# Substitutions in an antibody Fv against a DUF1579 protein

The target is a DUF1579 domain-containing protein from Actinomycetota: MGPDAFDFWVGEWDCVTEAGKAANTVTREYEGKVLVERFSILPPQAWTGMSVSVYSELDGWRQTWVDQSGNYWNFVGQMVDGDPCFATAGRVDSDQLFKRMVFSDIEEDSLFWRWETSSDEKTVSSGVGRPRPTSPNGTSR

The starting Fv, with heavy (H:) and light (L:) chains each numbered sequentially and target residues left unprefixed: VH: EVKLLESGGGLVQPGGSLKLSCAASGFDFSKAAMNWVRQAPGKGLEWIGEIRSFLDMRNYTPSLKDKFIISRDNAKNTLYLQMIKVRSEDTALYYCVRKENENYMFESWGQGTLVTVSA VL: QAVVTQESALTTSPGETVTLTCRSSTGAVTEDNYANWVQEKPDHLFTGLIGGTSKRNPGVPARFSGSLIGDKAALTITGAQTEDEAIYFCALFYNGVWVFGGGTKLTVL

This is the structural model for those sequences.
């Protein structure tokens, strides 16, 4: 996956999540070298997180995510069945889970994303690894 | 059939720690928002907090935020509550609750596990 | 933190209609508070009745209904039965935090 693999993601998005309606803003910063994401679940839930993502020829895509719940995740960019994703390299946190965000059905003004977790890579294939199968991503343009 | 079974309660001294568990079955645990609620003797209900399936989002009653840590193990269908530096007012029955996401309904309740903090 | 207030006790008779109320210290209760009603029977047997103000949990008898009345959330039991004798808690949602009321003891005589 190359330096333009997440170009589709840059912009302002109206999102629907299982936790409520959300807004996500992804901008290019630092001479276009960093994608900065600011994510907010809108009231009445009102919860926020952010990430920074960088590409290098040696290491590929890397992202750090932090949020209001105190999560701290380091992801690597990879492909899952032809879909771009940010995934932890191994088991993380006290729950010892693999964690990833998968982007699919990517179009100019829409995409679908999934937050997926698993304690065992083998159990993901049962359809249980898609905790929310569809979440239309907003296309505020 | 949805089943929620709390365990790990018991006697604990003030200042101690205790980790409660909730074994879940009869639904897809990995997609569920899970909650802890407690009831002190002779008192009403107090929501402690939740952990959701999306981004492992956690929310707590503000006064309890630094006293409790909610976590989950989706492979074991288990919800956890880590209690830190317990005090006598933490004596209560502790309930595991599945919340339905669309209507925010406290849908299914366990039978509770008793935590007693004794001086 | 917000305070949620309920009647401490109500008495009704079989066949009567009774309404329990749930008041917020922050102002009028709205749909954004996702009012919940939970029943407690002896010994600490909890059943979720209503969520999102008015949505009945599957399997809950149709005599239980939830609504907003004036500035409060309400649980109405239409045709109360002796087995409805219980403690009823409401819960209100405030931007990511749930607050339970003190509970209403319903006696059915």
């Amino acid at each position: 996956m190359g330096p333009d693999a997440f170009d589709f993601w840059v912009g302002e998005w109206d999102c629907v999540t299982e936790a409520g309606k959300a807004a996500n803003t992804v901008t290019r910063e630092y001479e276009g070298k960093v994608l900065v994401e600011r994510f907010s679940i809108l009231p009445p839930q009102a919860w926020t997180g952010m990430s920074v993502s960088v590409y290098s020829e040696l290491d590929g895509w890397r992202q750090t995510w932090v949020d209001q719940s105190g999560n701290y995740w380091n992801f690597v960019g990879q492909m899952v069945d032809g879909d771009p994703c940010f995934a932890t390299a191994g088991r993380v946190d006290s729950d010892q889970l693999f964690k990833r965000m998968v982007f699919s059905d990517i179009e100019e003004d829409s995409l679908f994303w999934r937050w997926e977790t698993s304690s065992d890579e083998k159990t993901v294939s049962s359809g249980v690894g898609r905790p929310r199968p569809t979440s239309p991503n907003g296309t505020s343009r | 059939e949805v089943k929620l079974l709390e365990s790990g309660g018991g006697l604990v001294q003030p200042g101690g720690s205790l980790k409660l568990s909730c074994a879940a079955s009869g639904f897809d645990f990995s997609k569920a928002a899970m909650n802890w609620v407690r009831q002190a003797p002779g008192k009403g209900l107090e929501w402690i907090g939740e952990i959701r399936s999306f981004l492992d989002m956690r929310n707590y009653t503000p006064s309890l935020k630094d006293k409790f840590i909610i976590s989950r193990d989706n492979a074991k269908n288990t919800l956890y509550l880590q209690m830190i530096k317990v005090r006598s007012e933490d004596t209560a029955l502790y309930y595991c609750v599945r919340k339905e996401n669309e209507n925010y309904m406290f849908e299914s309740w366990g039978q509770g596990t008793l935590v007693t903090v004794s001086a | 933190q917000a305070v949620v207030t309920q009647e401490s006790a109500l008495t009704t008779s079989p066949g009567e209609t009774v309404t329990l109320t749930c008041r917020s210290s922050t102002g009028a209760v709205t749909e954004d508070n996702y009012a919940n009603w939970v029943q407690e029977k002896p010994d600490h047997l909890f059943t979720g009745l209503i969520g999102g103000t008015s949505k009945r949990n599957p399997g809950v008898p149709a005599r239980f209904s939830g609504s907003l009345i004036g500035d409060k959330a309400a649980l109405t039991i239409t045709g109360a039965q002796t087995e409805d004798e219980a403690i009823y808690f409401c819960a209100l949602f405030y931007n990511g935090v749930w607050v339970f009321g003190g509970g209403t003891k319903l006696t059915v005589l």

Every structure here, and every verdict on binding, comes from computation rather than measurement.

## Mutant 1: H:p.Arg52Asp, H:p.Phe54Leu, H:p.Leu55Met

Does this CDR-H2 mutant represent an improvement in binding?

Prediction: No, a large regression.

Originally, H:Arg52 hydrogen-bonds to the Glu18 backbone, while H:Phe54 and H:Leu55 nestle against Phe39, Met101 and Trp115. The mutant cannot be placed reliably, so its contacts are unknown. An aspartate near acidic Glu18 and a missing aromatic ring may both hurt.

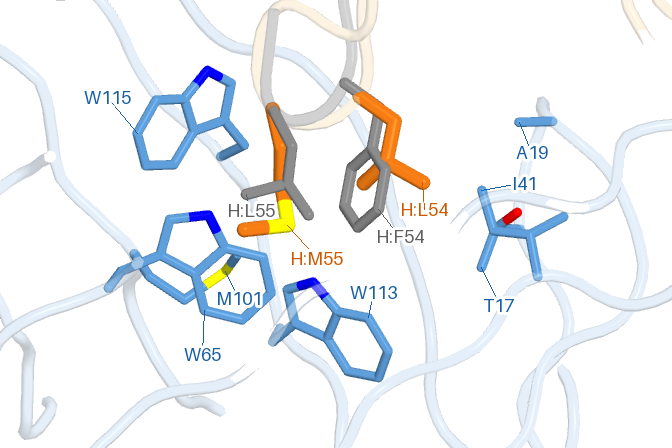
H:p.Leu55Met and H:p.Phe54Leu, old side chains gray and new orange, with target residues including Met101 and Trp115 in blue. The close-ups each come from a single predicted structure, whose polar contacts are dashed; some don't hold up in repeat predictions, and the text doesn't count them.

## Mutant 2: H:p.Lys31Met, L:p.Asn95Met

What happens to binding with these two methionines?

Prediction: It likely goes up.

In CDR-L3, L:Asn95 only grazes the target, whereas L:Met95 lies against Pro43, Pro44 and Ala46, a nonpolar stretch that plausibly suits it. Position H:31 stays peripheral, and H:Asn74 loses its hydrogen bond to Thr117. Both substitutions carry forward.

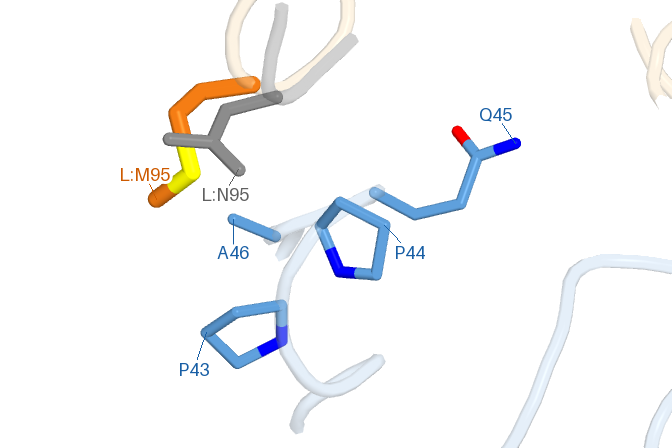
L:p.Asn95Met beside target Pro43, Pro44 and Ala46.

## Mutant 3: H:p.Met31Lys, L:p.Phe93Leu

Might this mutant be expected to bind more poorly?

Prediction: No; it should bind better.

The restored H:Lys31 hardly reaches the target, and L:Leu93 meets Pro44 and Gln45 as phenylalanine does. The smaller side chain may let the loop settle, since L:Met95 gains a backbone hydrogen bond with Pro44, although CDR-H2 sheds some contacts. Both changes are kept.

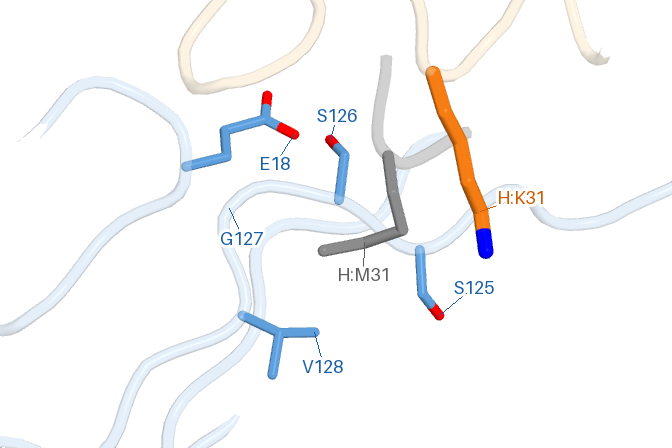
H:p.Met31Lys near target Glu18 and Ser125.

## Mutant 4: H:p.Leu55Ala, L:p.Asp32His

Does this pair improve on the best design so far?

Prediction: No, binding should fall sharply.

H:Leu55 sits among Phe39, Trp47, Trp65 and Trp115, while L:Asp32 merely brushes Pro44. No dependable pose emerges for the mutant. Alanine probably leaves the aromatic pocket underfilled, though the histidine's effect cannot be separated.

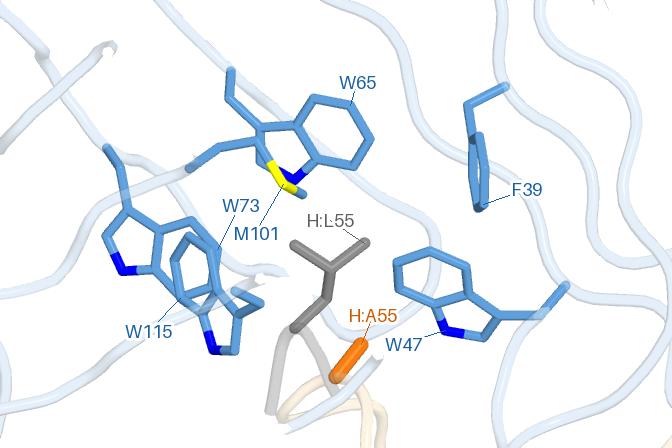
H:p.Leu55Ala, overlaid on the earlier design's pose, among target Phe39, Trp47 and Trp65.

## Mutant 5: H:p.Ser30Asp, H:p.Asp56Glu, H:p.Tyr104Leu

What happens to binding when each heavy-chain CDR changes this way?

Prediction: It likely rises.

Where serine only skims Val124, H:Asp30 rests against it and forms a salt bridge with Lys122. The longer H:Glu56 keeps the Lys99 salt bridge, now lies against that lysine, and adds a backbone hydrogen bond to Asn71. H:Leu104 gives up tyrosine's bond to the Ala19 backbone but still contacts Gln45. All three carry forward, sharing the credit.

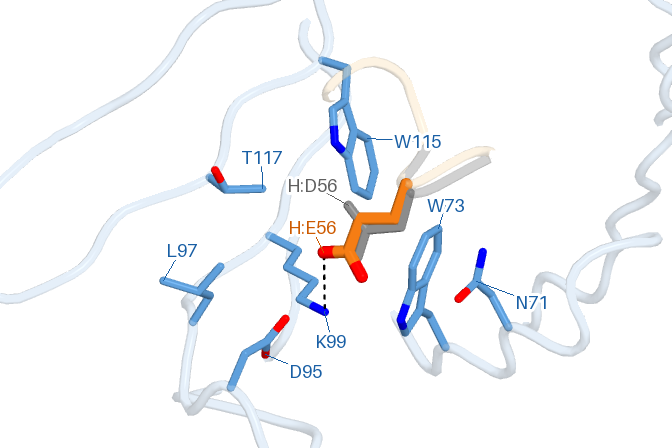
H:p.Asp56Glu with target Asn71, Trp73 and Lys99.

## Mutant 6: H:p.Asp30Gly, H:p.Ser53Ala, H:p.Phe54Tyr

Might these substitutions weaken binding?

Prediction: Yes, poorer binding is expected.

H:Gly30 cannot form the Lys122 salt bridge, and H:Ala53 lacks serine's backbone hydrogen bond to Trp115. H:Tyr54 gains a bond to Trp113 but leaves Thr17 and Glu18. The new bond apparently fails to offset the losses.

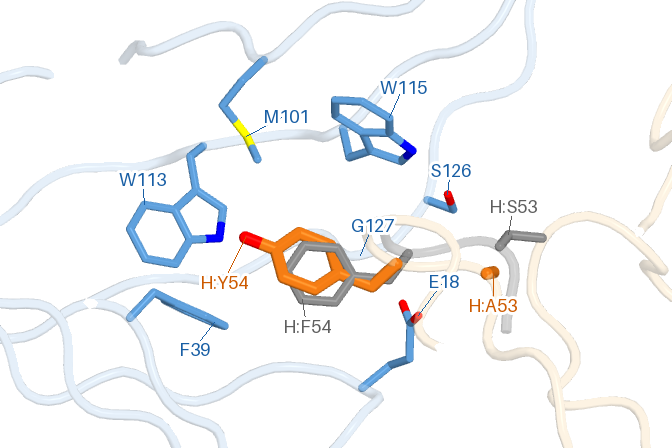
H:p.Phe54Tyr and H:p.Ser53Ala near target Glu18, Trp113 and Trp115.

## Mutant 7: H:p.Leu55Trp, L:p.Gly96Asn

Do these larger residues bring an improvement in binding?

Prediction: No, a severe regression.

H:Trp55 reaches Met101 and Trp113 but loses leucine's hold on Trp47 and Asn71. L:Asn96 trades glycine's backbone hydrogen bonds with Pro44 and Gln45 for a bond to the Ala46 backbone. The Fv shifts, suggesting that the added bulk fits poorly.

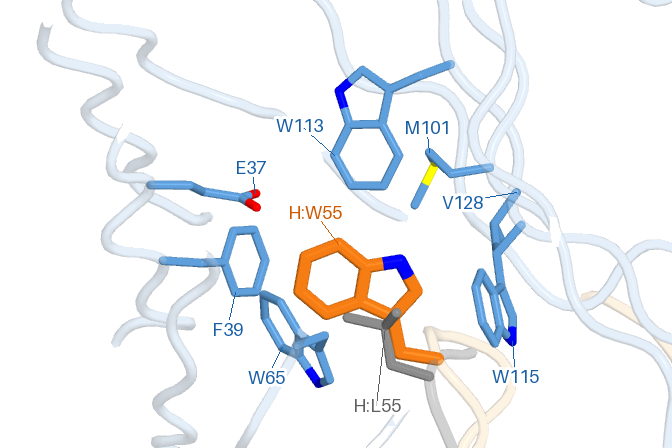
H:p.Leu55Trp among target Phe39, Trp65 and Trp113.

## Mutant 8: H:p.Leu104Ala, L:p.Leu93Gly

What happens to binding when these leucines shrink?

Prediction: It likely goes down.

H:Leu104 leans on Gln45, and L:Leu93 on Pro44 and Gln45. Neither replacement keeps a steady contact, presumably because both are too short to reach this loop.

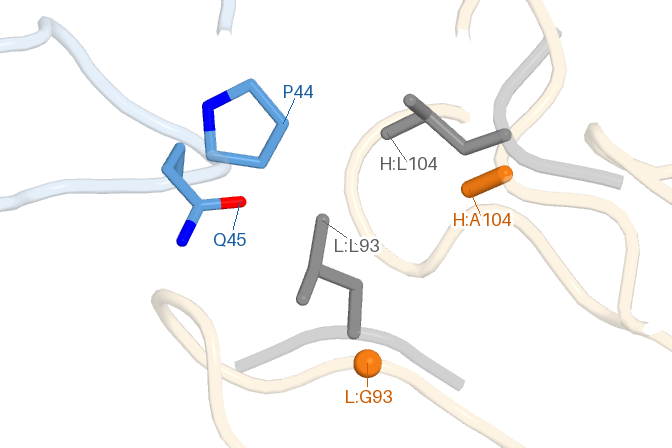
L:p.Leu93Gly and H:p.Leu104Ala with target Pro44 and Gln45.

## Mutant 9: H:p.Leu55Trp, H:p.Arg58Ser

Might tryptophan paired with this serine give poorer binding?

Prediction: Yes, much poorer binding is expected.

H:Ser58 preserves arginine's backbone hydrogen bond to Ser69 and adds a side-chain bond. H:Trp55 exchanges Trp47 and Trp65 for Trp73 and Met101, while H:Arg52 and H:Ser53 lose their bonds to Glu18 and Trp115. Both tryptophan mutants fare badly, hinting that the ring is too large, though neither isolates it.

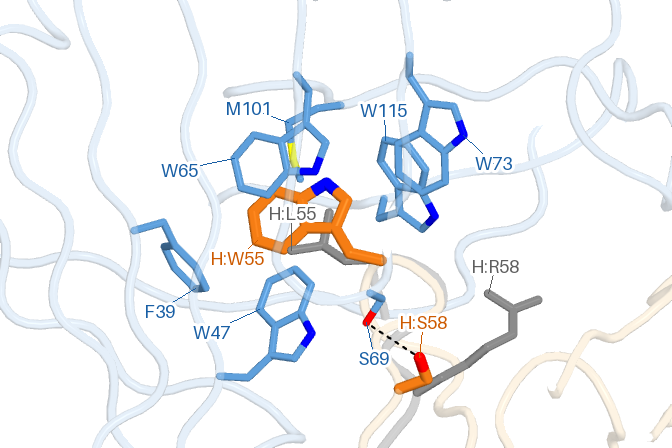
H:p.Leu55Trp and H:p.Arg58Ser with target Trp47, Ser69 and Trp73.

## Mutant 10: H:p.Glu56Asp, H:p.Leu104Tyr, L:p.Leu93Phe

Does restoring these starting residues improve binding?

Prediction: No, it should drop steeply.

H:Asp56 retains the Lys99 salt bridge but loses the Asn71 bond. H:Tyr104 scarcely meets Gln45, and L:Phe93 touches the same residues as leucine. Hydrogen bonds from H:Arg52 to Glu18 and H:Asn59 to Gln68 also vanish, so the cost may be spread across the interface.

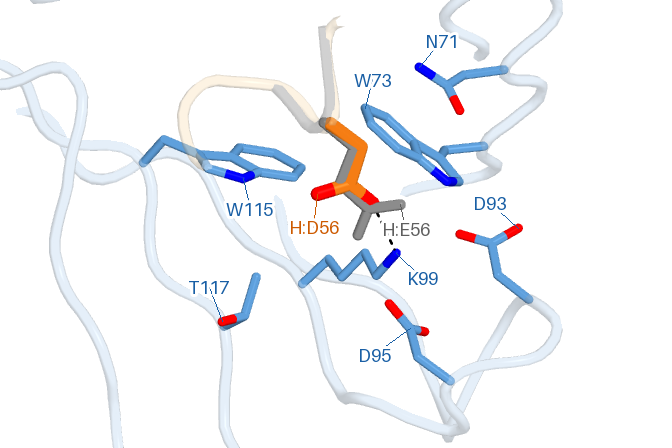
H:p.Glu56Asp near target Asn71, Trp73 and Lys99.

## Mutant 11: H:p.Lys31Gln, H:p.Leu55Met, H:p.Arg58Val

What happens to binding in this mutant?

Prediction: It likely declines.

H:Gln31 loses lysine's hydrogen bond to the Ser125 backbone, and the neighboring H:Asp30 salt bridge disappears. H:Met55 gains Met101 but lets go of Trp47, Trp115 and Asn71, suggesting that shape matters alongside hydrophobicity. H:Val58 keeps the backbone bond to Ser69 and adds another to Trp47.

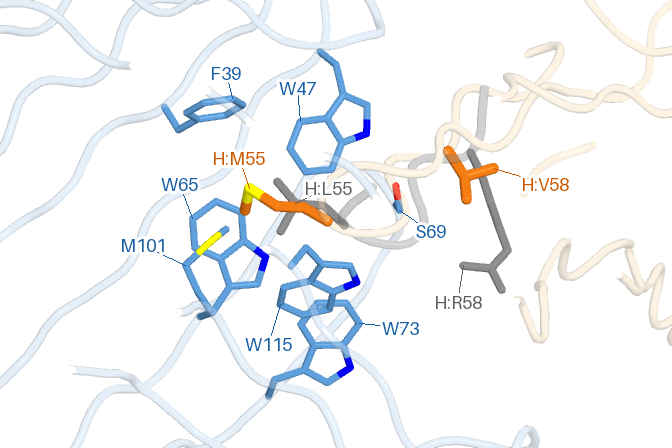
H:p.Leu55Met and H:p.Arg58Val with target Phe39, Trp47 and Ser69.

## Mutant 12: H:p.Glu56Ser, L:p.Leu93Ala

Might these shorter side chains weaken binding?

Prediction: Yes, weaker binding is expected.

H:Ser56 still touches Trp73 but forfeits the Lys99 salt bridge and Asn71 bond. L:Ala93 withdraws from Gln45 and only grazes Pro44. Either loss could account for the decline.

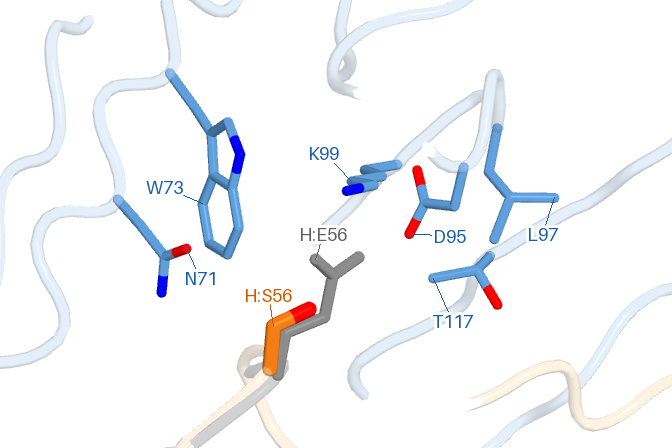
H:p.Glu56Ser beside target Trp73 and Lys99.

## Mutant 13: H:p.Phe54His, H:p.Met57Ile, H:p.Asn59Leu

Does this version of CDR-H2 represent an improvement?

Prediction: No, a large step back.

The smaller, more polar H:His54 only skims the surface that phenylalanine covers, probably burying less of Phe39 and Trp115. H:Ile57 keeps Ile41 and Trp47 but loses Ala19. H:Leu59 swaps the Gln68 hydrogen bond for contact with Trp47.

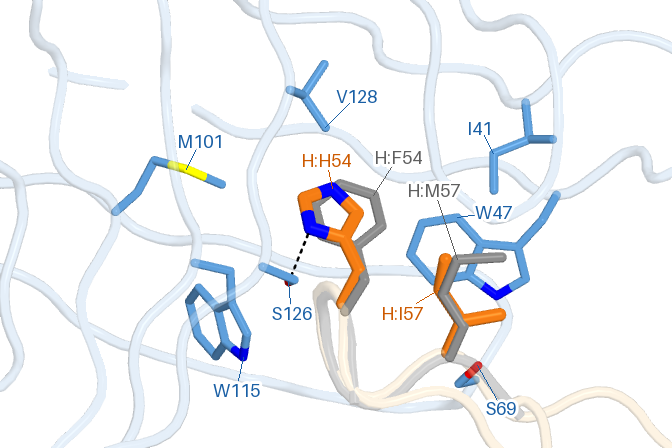
H:p.Phe54His and H:p.Met57Ile among target Ile41, Trp47 and Trp115.

## Mutant 14: H:p.Arg52Lys, H:p.Arg58Asn

What happens to binding when these arginines are replaced?

Prediction: It likely falls.

H:Lys52 preserves the charge and the Ala19 contact, but not the hydrogen bonds to Gln45 and the Glu18 backbone, which may need arginine's branched guanidinium group. H:Asn58 keeps the backbone bond to Ser69, making H:52 the likelier cause.

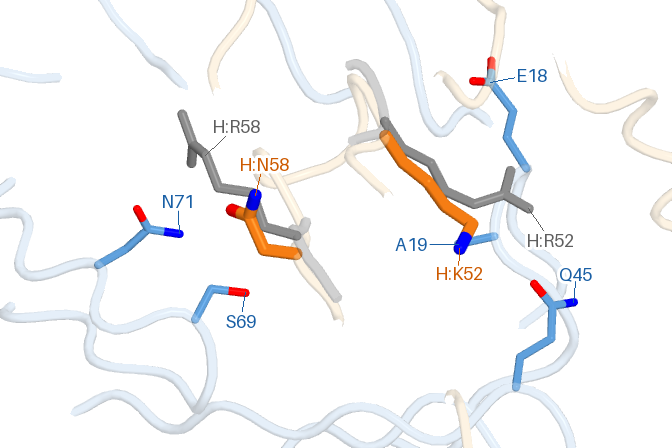
H:p.Arg58Asn and H:p.Arg52Lys with target Glu18, Gln45 and Ser69.

## Mutant 15: H:p.Phe54Asp, L:p.Gly96Leu

Might this mutant bind the target more poorly?

Prediction: Yes, far poorer binding is expected.

The mutant has no trustworthy pose to inspect. Aspartate would put a charge where H:Phe54 meets nonpolar Phe39, Trp115 and Val128, and leucine might crowd the close backbone approach of L:Gly96 to Pro44 and Gln45.

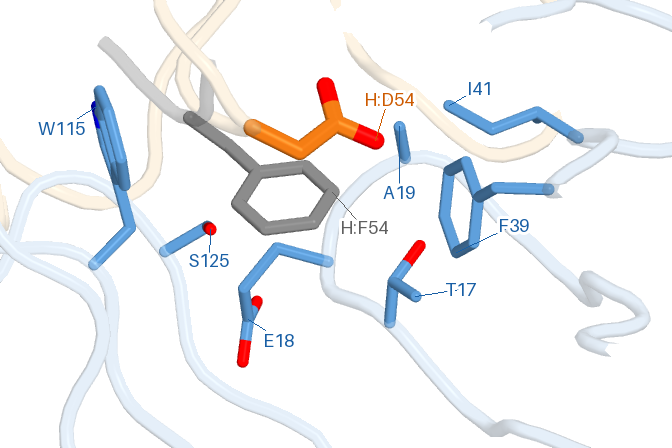
H:p.Phe54Asp with target Glu18, Phe39 and Trp115.

## Mutant 16: H:p.Glu56Gln, L:p.Tyr34Val

Does this pair represent an improvement in binding?

Prediction: No; binding should be about the same.

H:Gln56 keeps the Asn71 and Trp73 contacts and replaces the salt bridge with hydrogen bonds to Lys99 and Asp95. Relief of repulsion from Asp93 and Asp95 may compensate. L:Val34 largely loses tyrosine's contact with Pro44. Neither substitution is kept.

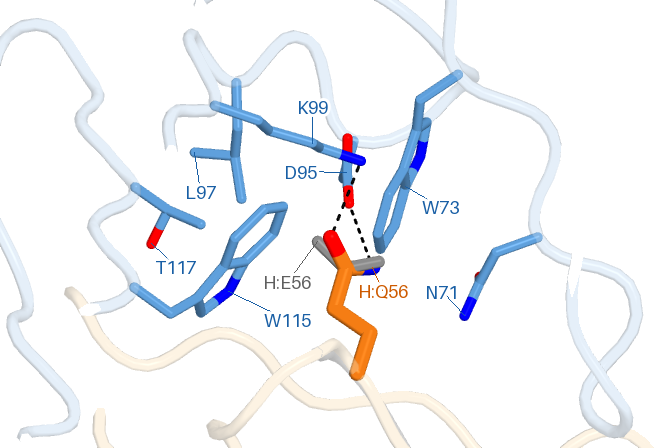
H:p.Glu56Gln near target Asp95 and Lys99.

## What the predictions favor

The overall best is mutant 5, which accumulates H:p.Ser30Asp, H:p.Asp56Glu, H:p.Tyr104Leu, L:p.Phe93Leu and L:p.Asn95Met. Its interface is modelled with confidence, and it is predicted to bind far better than the start.

Its sequence: VH: EVKLLESGGGLVQPGGSLKLSCAASGFDFDKAAMNWVRQAPGKGLEWIGEIRSFLEMRNYTPSLKDKFIISRDNAKNTLYLQMIKVRSEDTALYYCVRKENENLMFESWGQGTLVTVSA VL: QAVVTQESALTTSPGETVTLTCRSSTGAVTEDNYANWVQEKPDHLFTGLIGGTSKRNPGVPARFSGSLIGDKAALTITGAQTEDEAIYFCALLYMGVWVFGGGTKLTVL

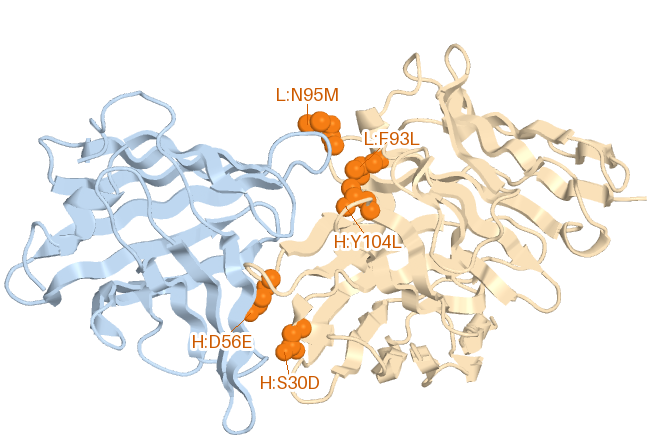
The whole final complex, target pale blue and binder pale orange, with side chains that differ from the start as orange spheres.

The predictions favor an interface carried by CDR-H2, with phenylalanine at H:54 and leucine at H:55 filling the target's aromatic pocket. Around them, they favor arginine at H:52 for hydrogen bonding, a long polar side chain at H:56 (glutamate, or perhaps glutamine) facing Lys99, and aspartate at H:30 facing Lys122. The Pro43 to Ala46 loop appears to suit medium-sized nonpolar residues at H:104, L:93 and L:95, with glycine at L:96.

Because every mutant combines substitutions, these preferences remain inferences. They argue against shrinking or enlarging H:Leu55, adding polarity at H:54, adding bulk at L:96, or trimming the side chains that reach Pro44 and Gln45.